The target was an AraC family transcriptional regulator from Lachnospiraceae, possibly a single domain of it.

Target sequence: MNLDYLSHIFSTKTGASLSSYIMDERMAAAKRLLATTSFSPQQICDQIGIANVSYFYRQFKKSSGVTPQQYREKHFHG

Starting nanobody, numbered sequentially along the chain: QVQLQESGGGLVQAGGSLRLSCAASGTIAILHIDGWYRQAPGKEREFVATILGSGLTIYADSVKGRFTISRDNAKNTVYLQMNSLKPEDTAVYYCAVLDLNGRIRSYWGQGTQVTVSS

Modelled complex:
């Protein structure tokens, strides 16, 4: 219902897909969790709504250019 | 487990203004999208405005320039400022939250009546 309608409106008004926007927001949240918590990859996936950890790793590397572990090593300040 | 409560509706003359509020109770996921929708008698529910986690706003063409959506994260409240109201804006206004954490879920308020008289 509203997800499908919002997706249509999103694409017509912004020129981008809602699914791409949601994935970008999930990656931003993952970065924050990596920097501020010791959550495992599975715990991060649970928080950001990704069911498959392997898929998370691929998307995170695509988004940030590094693995979640590498990102944490550079940014952790928890 | 999110409950939404709209307020701020009422009767206003054309050209007037109203501010709708939608207060969320319960735990909202850190990832969510907030929106306003409306339904006039005999019509389908239609999109009015949405605000994304990034702060980006999207409006229906019929309200662009007159309505402003905003969000107060500390209060878990989303607002719809409605200016230059027209009789065509008469509807029940619903807030909605699209929870992006875990399974994607949508939550709806009960609605608040806005009536614009000419």
């Amino acid at each position: 219902m509203n997800l499908d309608y919002l997706s249509h409106i999103f694409s017509t008004k912004t020129g981008a897909s809602l699914s791409s926007y949601i994935m970008d927001e999930r990656m931003a949240a993952a970065k924050r969790l990596l920097a501020t918590t010791s959550f495992s990859p599975q715990q991060i996936c649970d928080q950001i709504g990704i069911a498959n950890v392997s898929y998370f790793y691929r998307q995170f590397k695509k988004s940030s250019g590094v693995t979640p572990q590498q990102y944490r090593e550079k940014h952790f300040h928890g | 487990q999110v409950q939404l409560q709209e307020s701020g509706g009422g009767l206003v003359q054309a050209g007037g203004s109203l501010r709708l509020s939608c207060a969320a109770s319960g735990t909202i996921a850190i990832l969510h999208i907030d929106g306003w929708y409306r339904q006039a008698p005999g019509k389908e529910r239609e999109f009015v405005a949405t605000i994304l986690g990034s702060g980006l706003t999207i409006y229906a063409d019929s309200v662009k320039g007159r309505f402003t959506i905003s969000r107060d994260n500390a209060k878990n409240t989303v607002y719809l400022q409605m200016n230059s109201l027209k009789p065509e804006d008469t509807a029940v206004y619903y807030c909605a939250v699209l929870d992006l954490n875990g399974r994607i879920r949508s939550y709806w308020g009960q609605g608040t009546q806005v009536t614009v008289s000419s």

All structures and outcomes here were computed, and none was measured.

Round 1 made the binder mutation S54T in CDR2. The starting design, which was the first baseline, could not be placed reliably on the target, so S54 had no assignable contacts. The binder bearing S54T was predicted to perform like the baseline. The extra methyl group left the placement uncertain, and serine was retained.

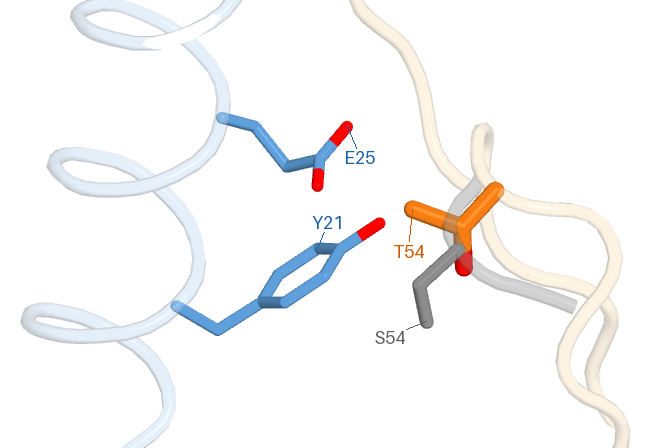
S54T is shown with target Y21 and E25, with the old side chain in gray, the new one in orange and target residues in blue. In every panel, a dashed line is a polar contact in that particular model; the text goes by what most predictions agree on, which may be fewer bonds.

Round 2 combined L52T and Y59Q, replacing two CDR2 residues whose partners were unknown with smaller, more polar ones. On assessment, predicted binding matched the baseline. No dependable pose emerged, and neither mutation was kept.

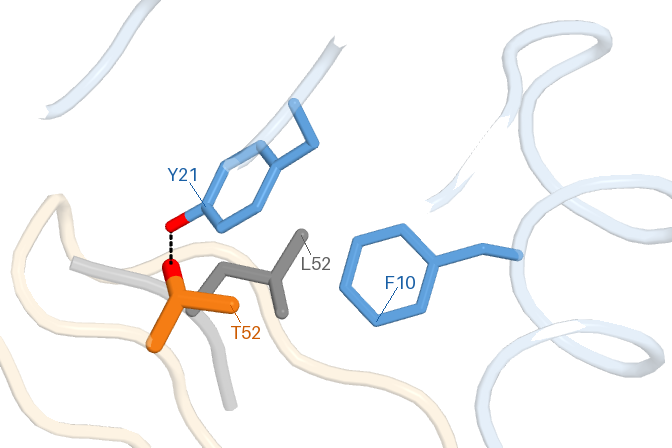
L52T is shown with target F10 and Y21.

Round 3 introduced L100W and N101L at two CDR3 positions, again without known contacts. The pair was expected to make the binder neither tighter nor looser than the baseline. The added hydrophobic bulk did not settle the binder on the target and was dropped.

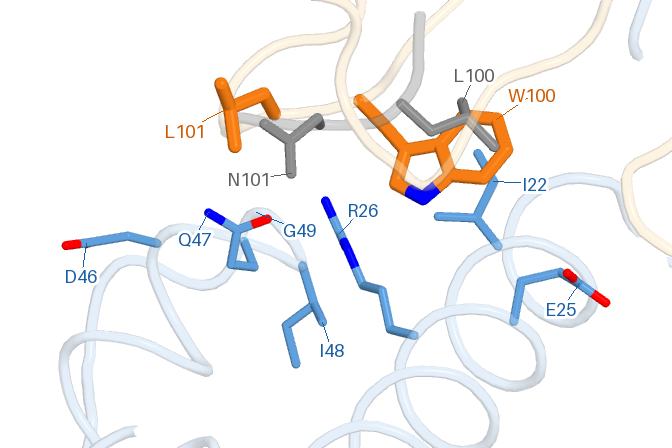
L100W and N101L are shown with target I22, E25, R26 and D46 through G49.

Round 4 shortened a CDR3 side chain with L98V, where the leucine's contacts were likewise undefined. The resulting binder performed like the baseline in the prediction. Its position stayed too uncertain to interpret, and leucine remained.

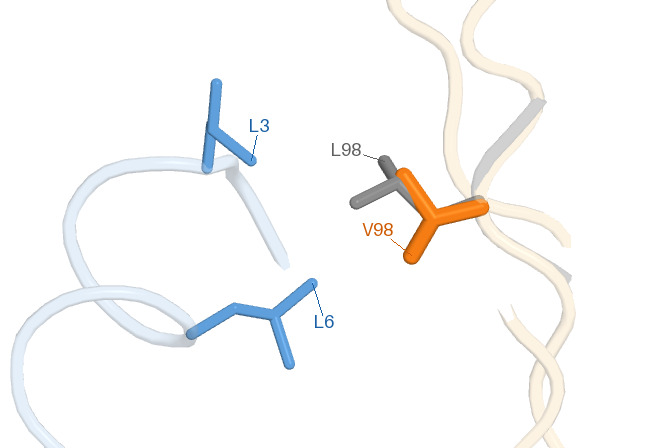
L98V is shown with target L3 and L6.

Round 5 paired I30W in CDR1 with S54L in CDR2, enlarging two residues that had no established partners. Assessment put predicted binding about level with the baseline. There was still no trustworthy complex, and both mutations were set aside.

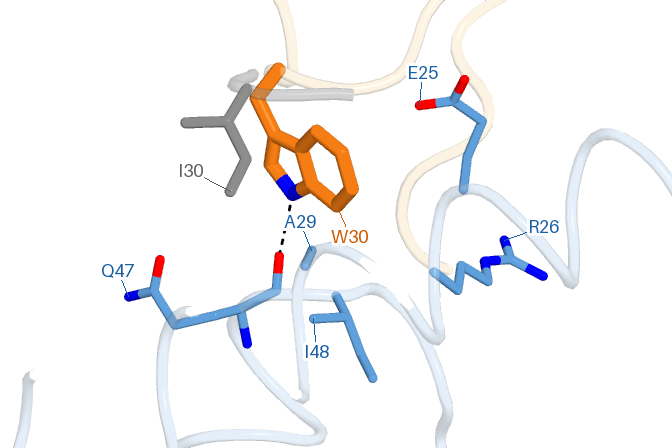
I30W is shown with target E25, R26, A29, Q47 and I48.

Round 6 combined Y59D in CDR2 with G102V in CDR3, neither old residue having a defined contact. Together they were predicted to make a tighter binder, which became the baseline. A pose could now be read: V102 lay against target G49, I50 and A51, while D59 only grazed target K13. Valine may have offered this target loop a nonpolar surface that glycine lacked, although the round could not separate the two mutations.

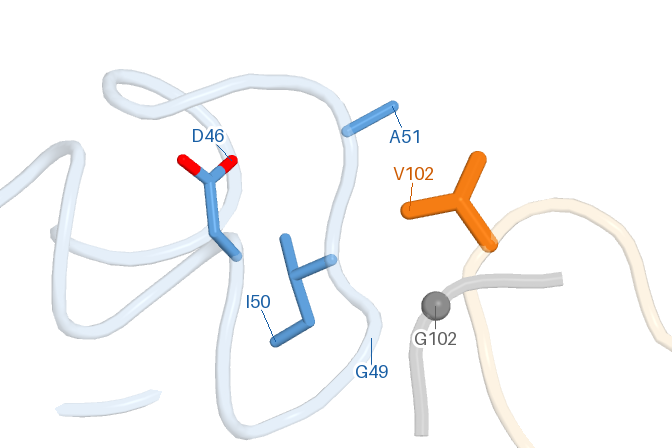
G102V is shown with target D46, G49, I50 and A51.

Round 7 made I104Q in CDR3, where isoleucine had brushed target L3. The binder bearing I104Q was predicted to outperform the baseline by a wide margin and replaced it. Q104 made only light contact with target R26. Elsewhere, binder V102 gained packing against target D46, binder I30 left target Q47, and binder L100 lost a backbone hydrogen bond to target R26. A polar residue may have suited this peripheral position and let CDR3 resettle, but glutamine's own contacts did not explain so large a gain.

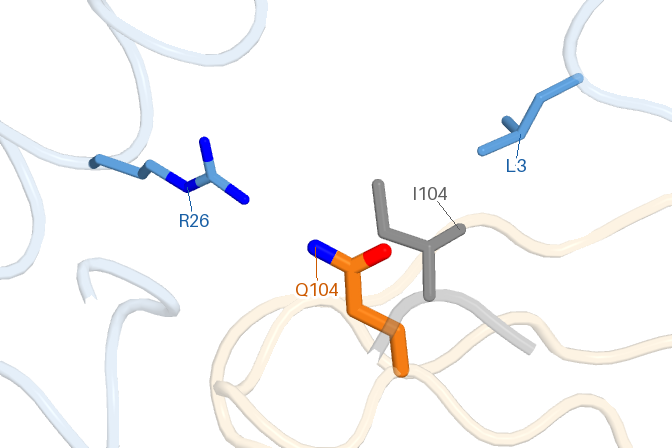
I104Q is shown with target L3 and R26.

Round 8 placed G35D in CDR1, at a glycine that scarcely reached target M1. When assessed, the binder fell below the baseline in predicted binding, so glycine stayed. D35 packed against M1, but binder D59 lost its backbone hydrogen bond to target K13. The cost of setting a carboxylate against a nonpolar methionine may have outweighed the added contact.

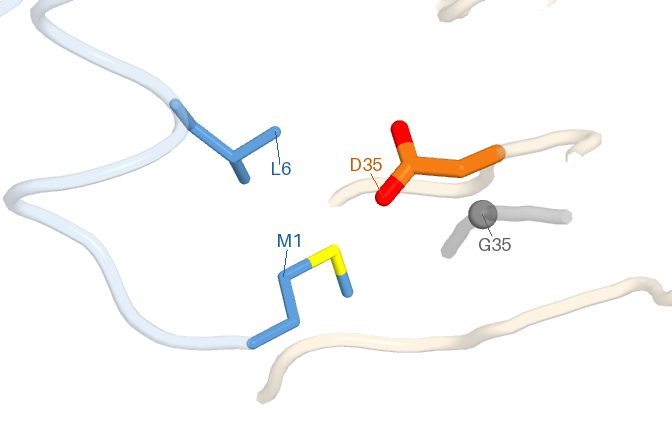
G35D is shown with target M1 and L6.

Round 9 joined L98A and N101V in CDR3. L98 had packed against target M1 and L3, while N101 had skimmed target D46 through G49. The pair was expected to make the binder far looser than the baseline and was discarded. A98 kept only M1, V101 rested on target I48 and G49, and binder V102 lost its packing on target D46 and G49. Binder S106 gained packing on M1, and the I30 and L100 contacts shed in round 7 returned. Either lost leucine packing or a displaced CDR3 could have been responsible.

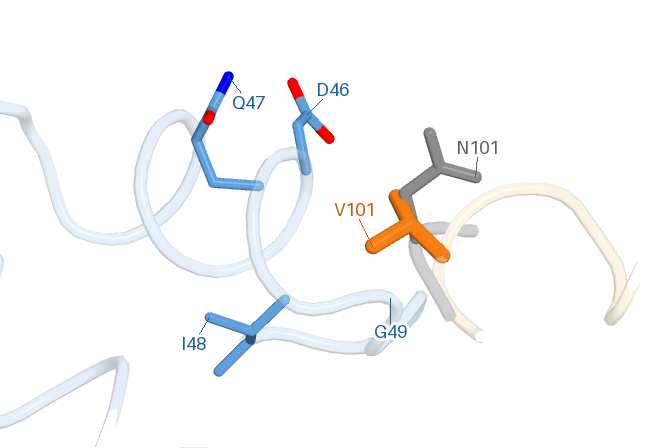
N101V is shown with target D46, Q47, I48 and G49.

Round 10 combined D59R and L100V. The backbone of D59 had hydrogen bonded to target K13, while L100 had packed against target I22 and shared a backbone hydrogen bond with target G49. The binder bearing both was predicted to underperform the baseline and was not kept. R59 merely grazed K13, and V100 made only faint contact with target I22, R26, I48 and G49. Binder V102 and Q104 gained packing on target A51 and L3, respectively. Valine may have been too short to cover I22, or arginine unfavorable near a lysine.

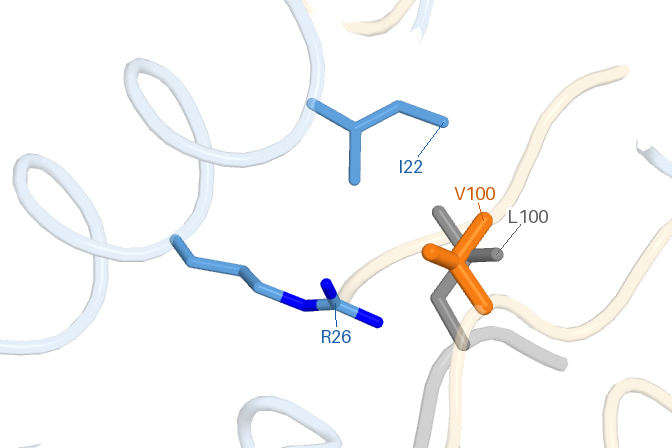
L100V is shown with target I22 and R26.

Round 11 made L100I and N101D, changing the leucine on target I22 and the asparagine beside target D46 through G49. Assessment predicted weaker binding than the baseline, which stood. I100 packed against target L3 and I22, and D101 remained in light contact. Binder D59 lost its bond to target K13, and binder L98 its packing on target M1. Repulsion between D101 and target D46 was one plausible cause, and a shift forced by isoleucine's branching near the backbone was another.

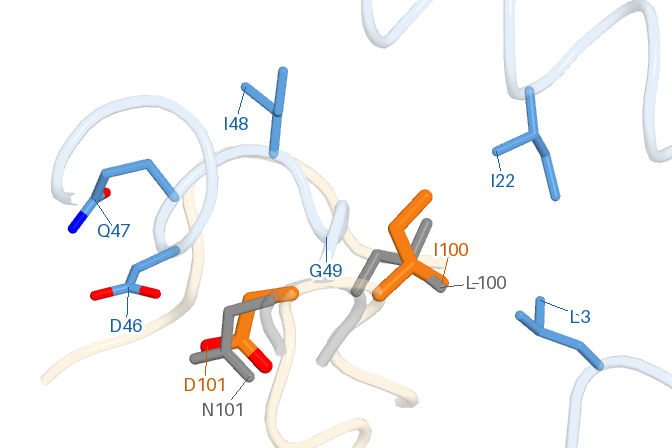
L100I and N101D are shown with target L3, I22 and D46 through G49.

Round 12 made I30A in CDR1, where isoleucine had rested on target L33. The mutation was predicted to loosen binding relative to the baseline, so isoleucine stayed. Alanine held no consistent target contact, and binder F47 in the framework lost its packing on target Y5. The methyl group was probably too short to sustain the hydrophobic contact with L33.

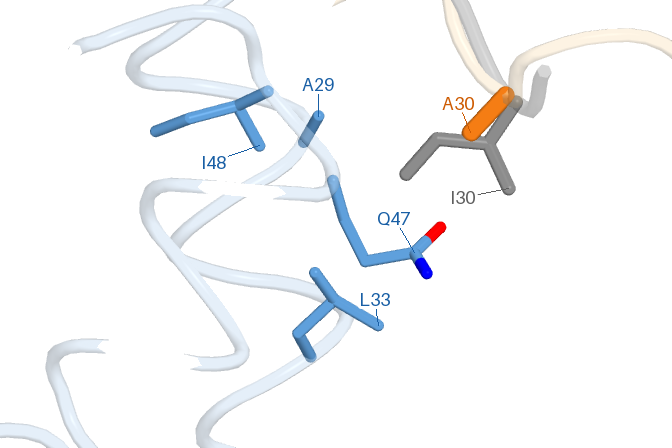
I30A is shown with target A29, L33, Q47 and I48.

Round 13 restored the original tyrosine with D59Y, replacing the aspartate whose backbone bonded to target K13. The binder bearing D59Y was predicted to perform like the baseline, and D59 was retained. Y59 touched K13 only lightly. Aspartate therefore seemed dispensable in this background, which pointed to G102V as the likelier source of the gain in round 6.

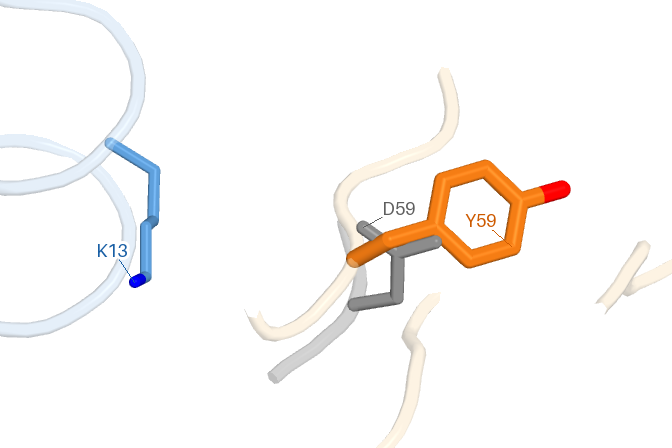
D59Y is shown with target K13.

Round 14 made N101S, at the asparagine that skimmed target D46 through G49. Once assessed, the binder was comparable to the baseline in predicted binding, and asparagine stayed. Serine made similarly slight contact with D46, Q47 and G49, suggesting that the amide contributed little that another small, neutral polar group could not.

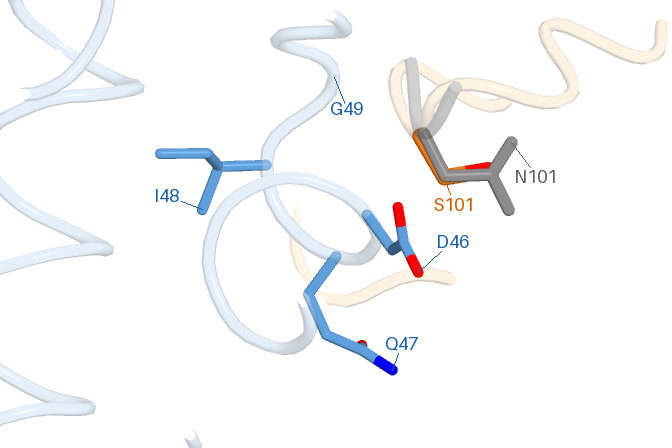
N101S is shown with target D46, Q47, I48 and G49.

Round 15 introduced I58M in CDR2, where isoleucine had packed against target F10 and K13. The mutation was expected to leave binding neither tighter nor looser and was not adopted. M58 lay on target I9 and F10, while binder L100 lost its packing on target I22. Either hydrophobic side chain apparently served to cover F10.

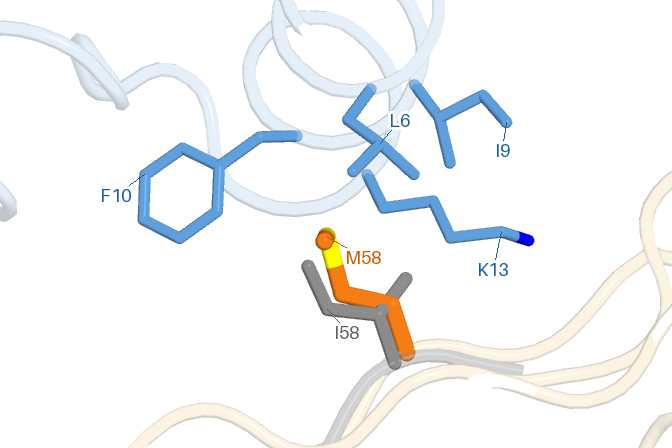
I58M is shown with target L6, I9, F10 and K13.

Round 16 paired S54F and L56R in CDR2. S54 had hydrogen bonded to and packed against target Y21, and L56 had rested on target F10. The binder bearing both was predicted to outperform the baseline and took its place. F54 spread across target Y21, D24, E25 and A28, with a backbone hydrogen bond to E25, while R56 lay against target T14 and Y21. The backbone of binder G53 also bonded to E25, and binder L52 and N101 gained packing on target L18 and Q47, respectively. Broader coverage of the target helix probably helped, though neither mutation could be credited alone.

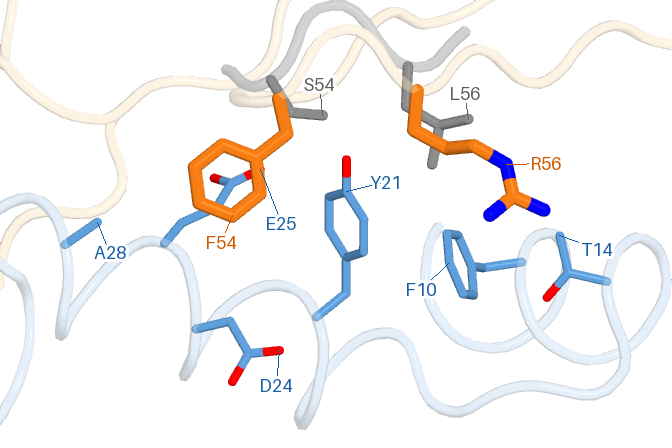
S54F and L56R are shown with target F10, T14, Y21, D24, E25 and A28.

Round 17 combined L31G in CDR1 with L100I in CDR3. L31 had nestled among target E25, R26, A29 and I48, while L100 had covered target L3 and I22 and bonded backbone to backbone with target G49. Assessment put predicted binding far below the baseline, and both mutations were dropped. G31 had no lasting contact, and I100 packed against I22 and R26, its backbone now bonding to R26. Binder I30 moved from target L33 to Q47, and binder F54 traded target Y21 and D24 for A29. Removing the well-surrounded L31 plausibly unseated the neighboring loops, but L100I may have shared the blame.

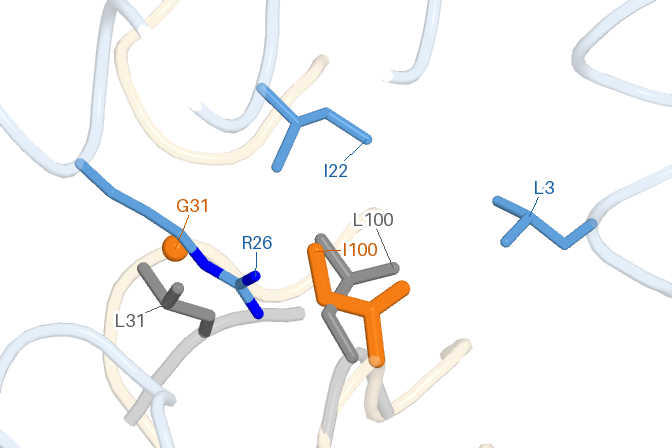
L100I and L31G are shown with target L3, I22 and R26, with the old binder laid onto the new pose.

The best design came from round 16 and carried S54F, L56R, Y59D, G102V and I104Q. It was predicted to bind far better than the start, with moderate confidence in the modelled interface.

Final sequence: QVQLQESGGGLVQAGGSLRLSCAASGTIAILHIDGWYRQAPGKEREFVATILGFGRTIDADSVKGRFTISRDNAKNTVYLQMNSLKPEDTAVYYCAVLDLNVRQRSYWGQGTQVTVSS

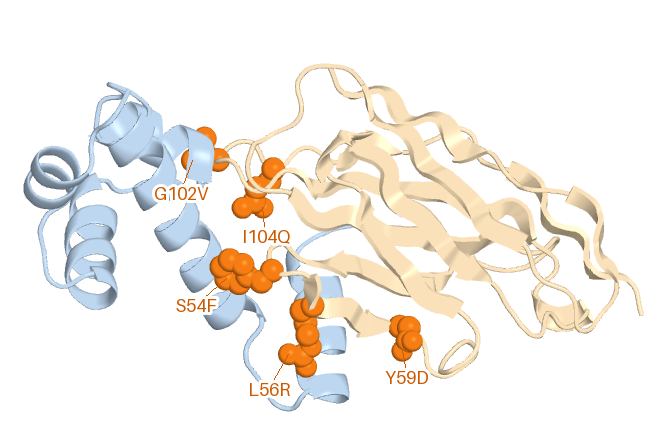
The whole final complex is shown with the target in pale blue, the binder in pale orange and the side chains that differ from the start as orange spheres.

Overall, the predictions favored substantial hydrophobic side chains from all three binder loops: I30 on target L33, L31 among target E25, R26, A29 and I48, L52 and I58 on target F10, L98 on the target's N-terminus, and L100 on target L3 and I22. They also favored binder F54 and R56 together around target Y21, valine at 102 against target D46 and G49, and glutamine over isoleucine at 104. Backbone hydrogen bonds tied CDR2 to target E25 and CDR3 to target D46 and G49. In the unmutated binder framework, Y37 and W108 covered target M1, F47 covered target Y5 and I9, and D61 formed a salt bridge with target K13.

Methionine at binder position 58, tyrosine at 59 and serine at 101 were tolerated. The predictions disfavored alanine at 30 and aspartate at 35. On evidence from paired mutations only, they also argued against stripping back L31 or L98, replacing L100 with valine or isoleucine, and placing arginine at 59 or aspartate or valine at 101.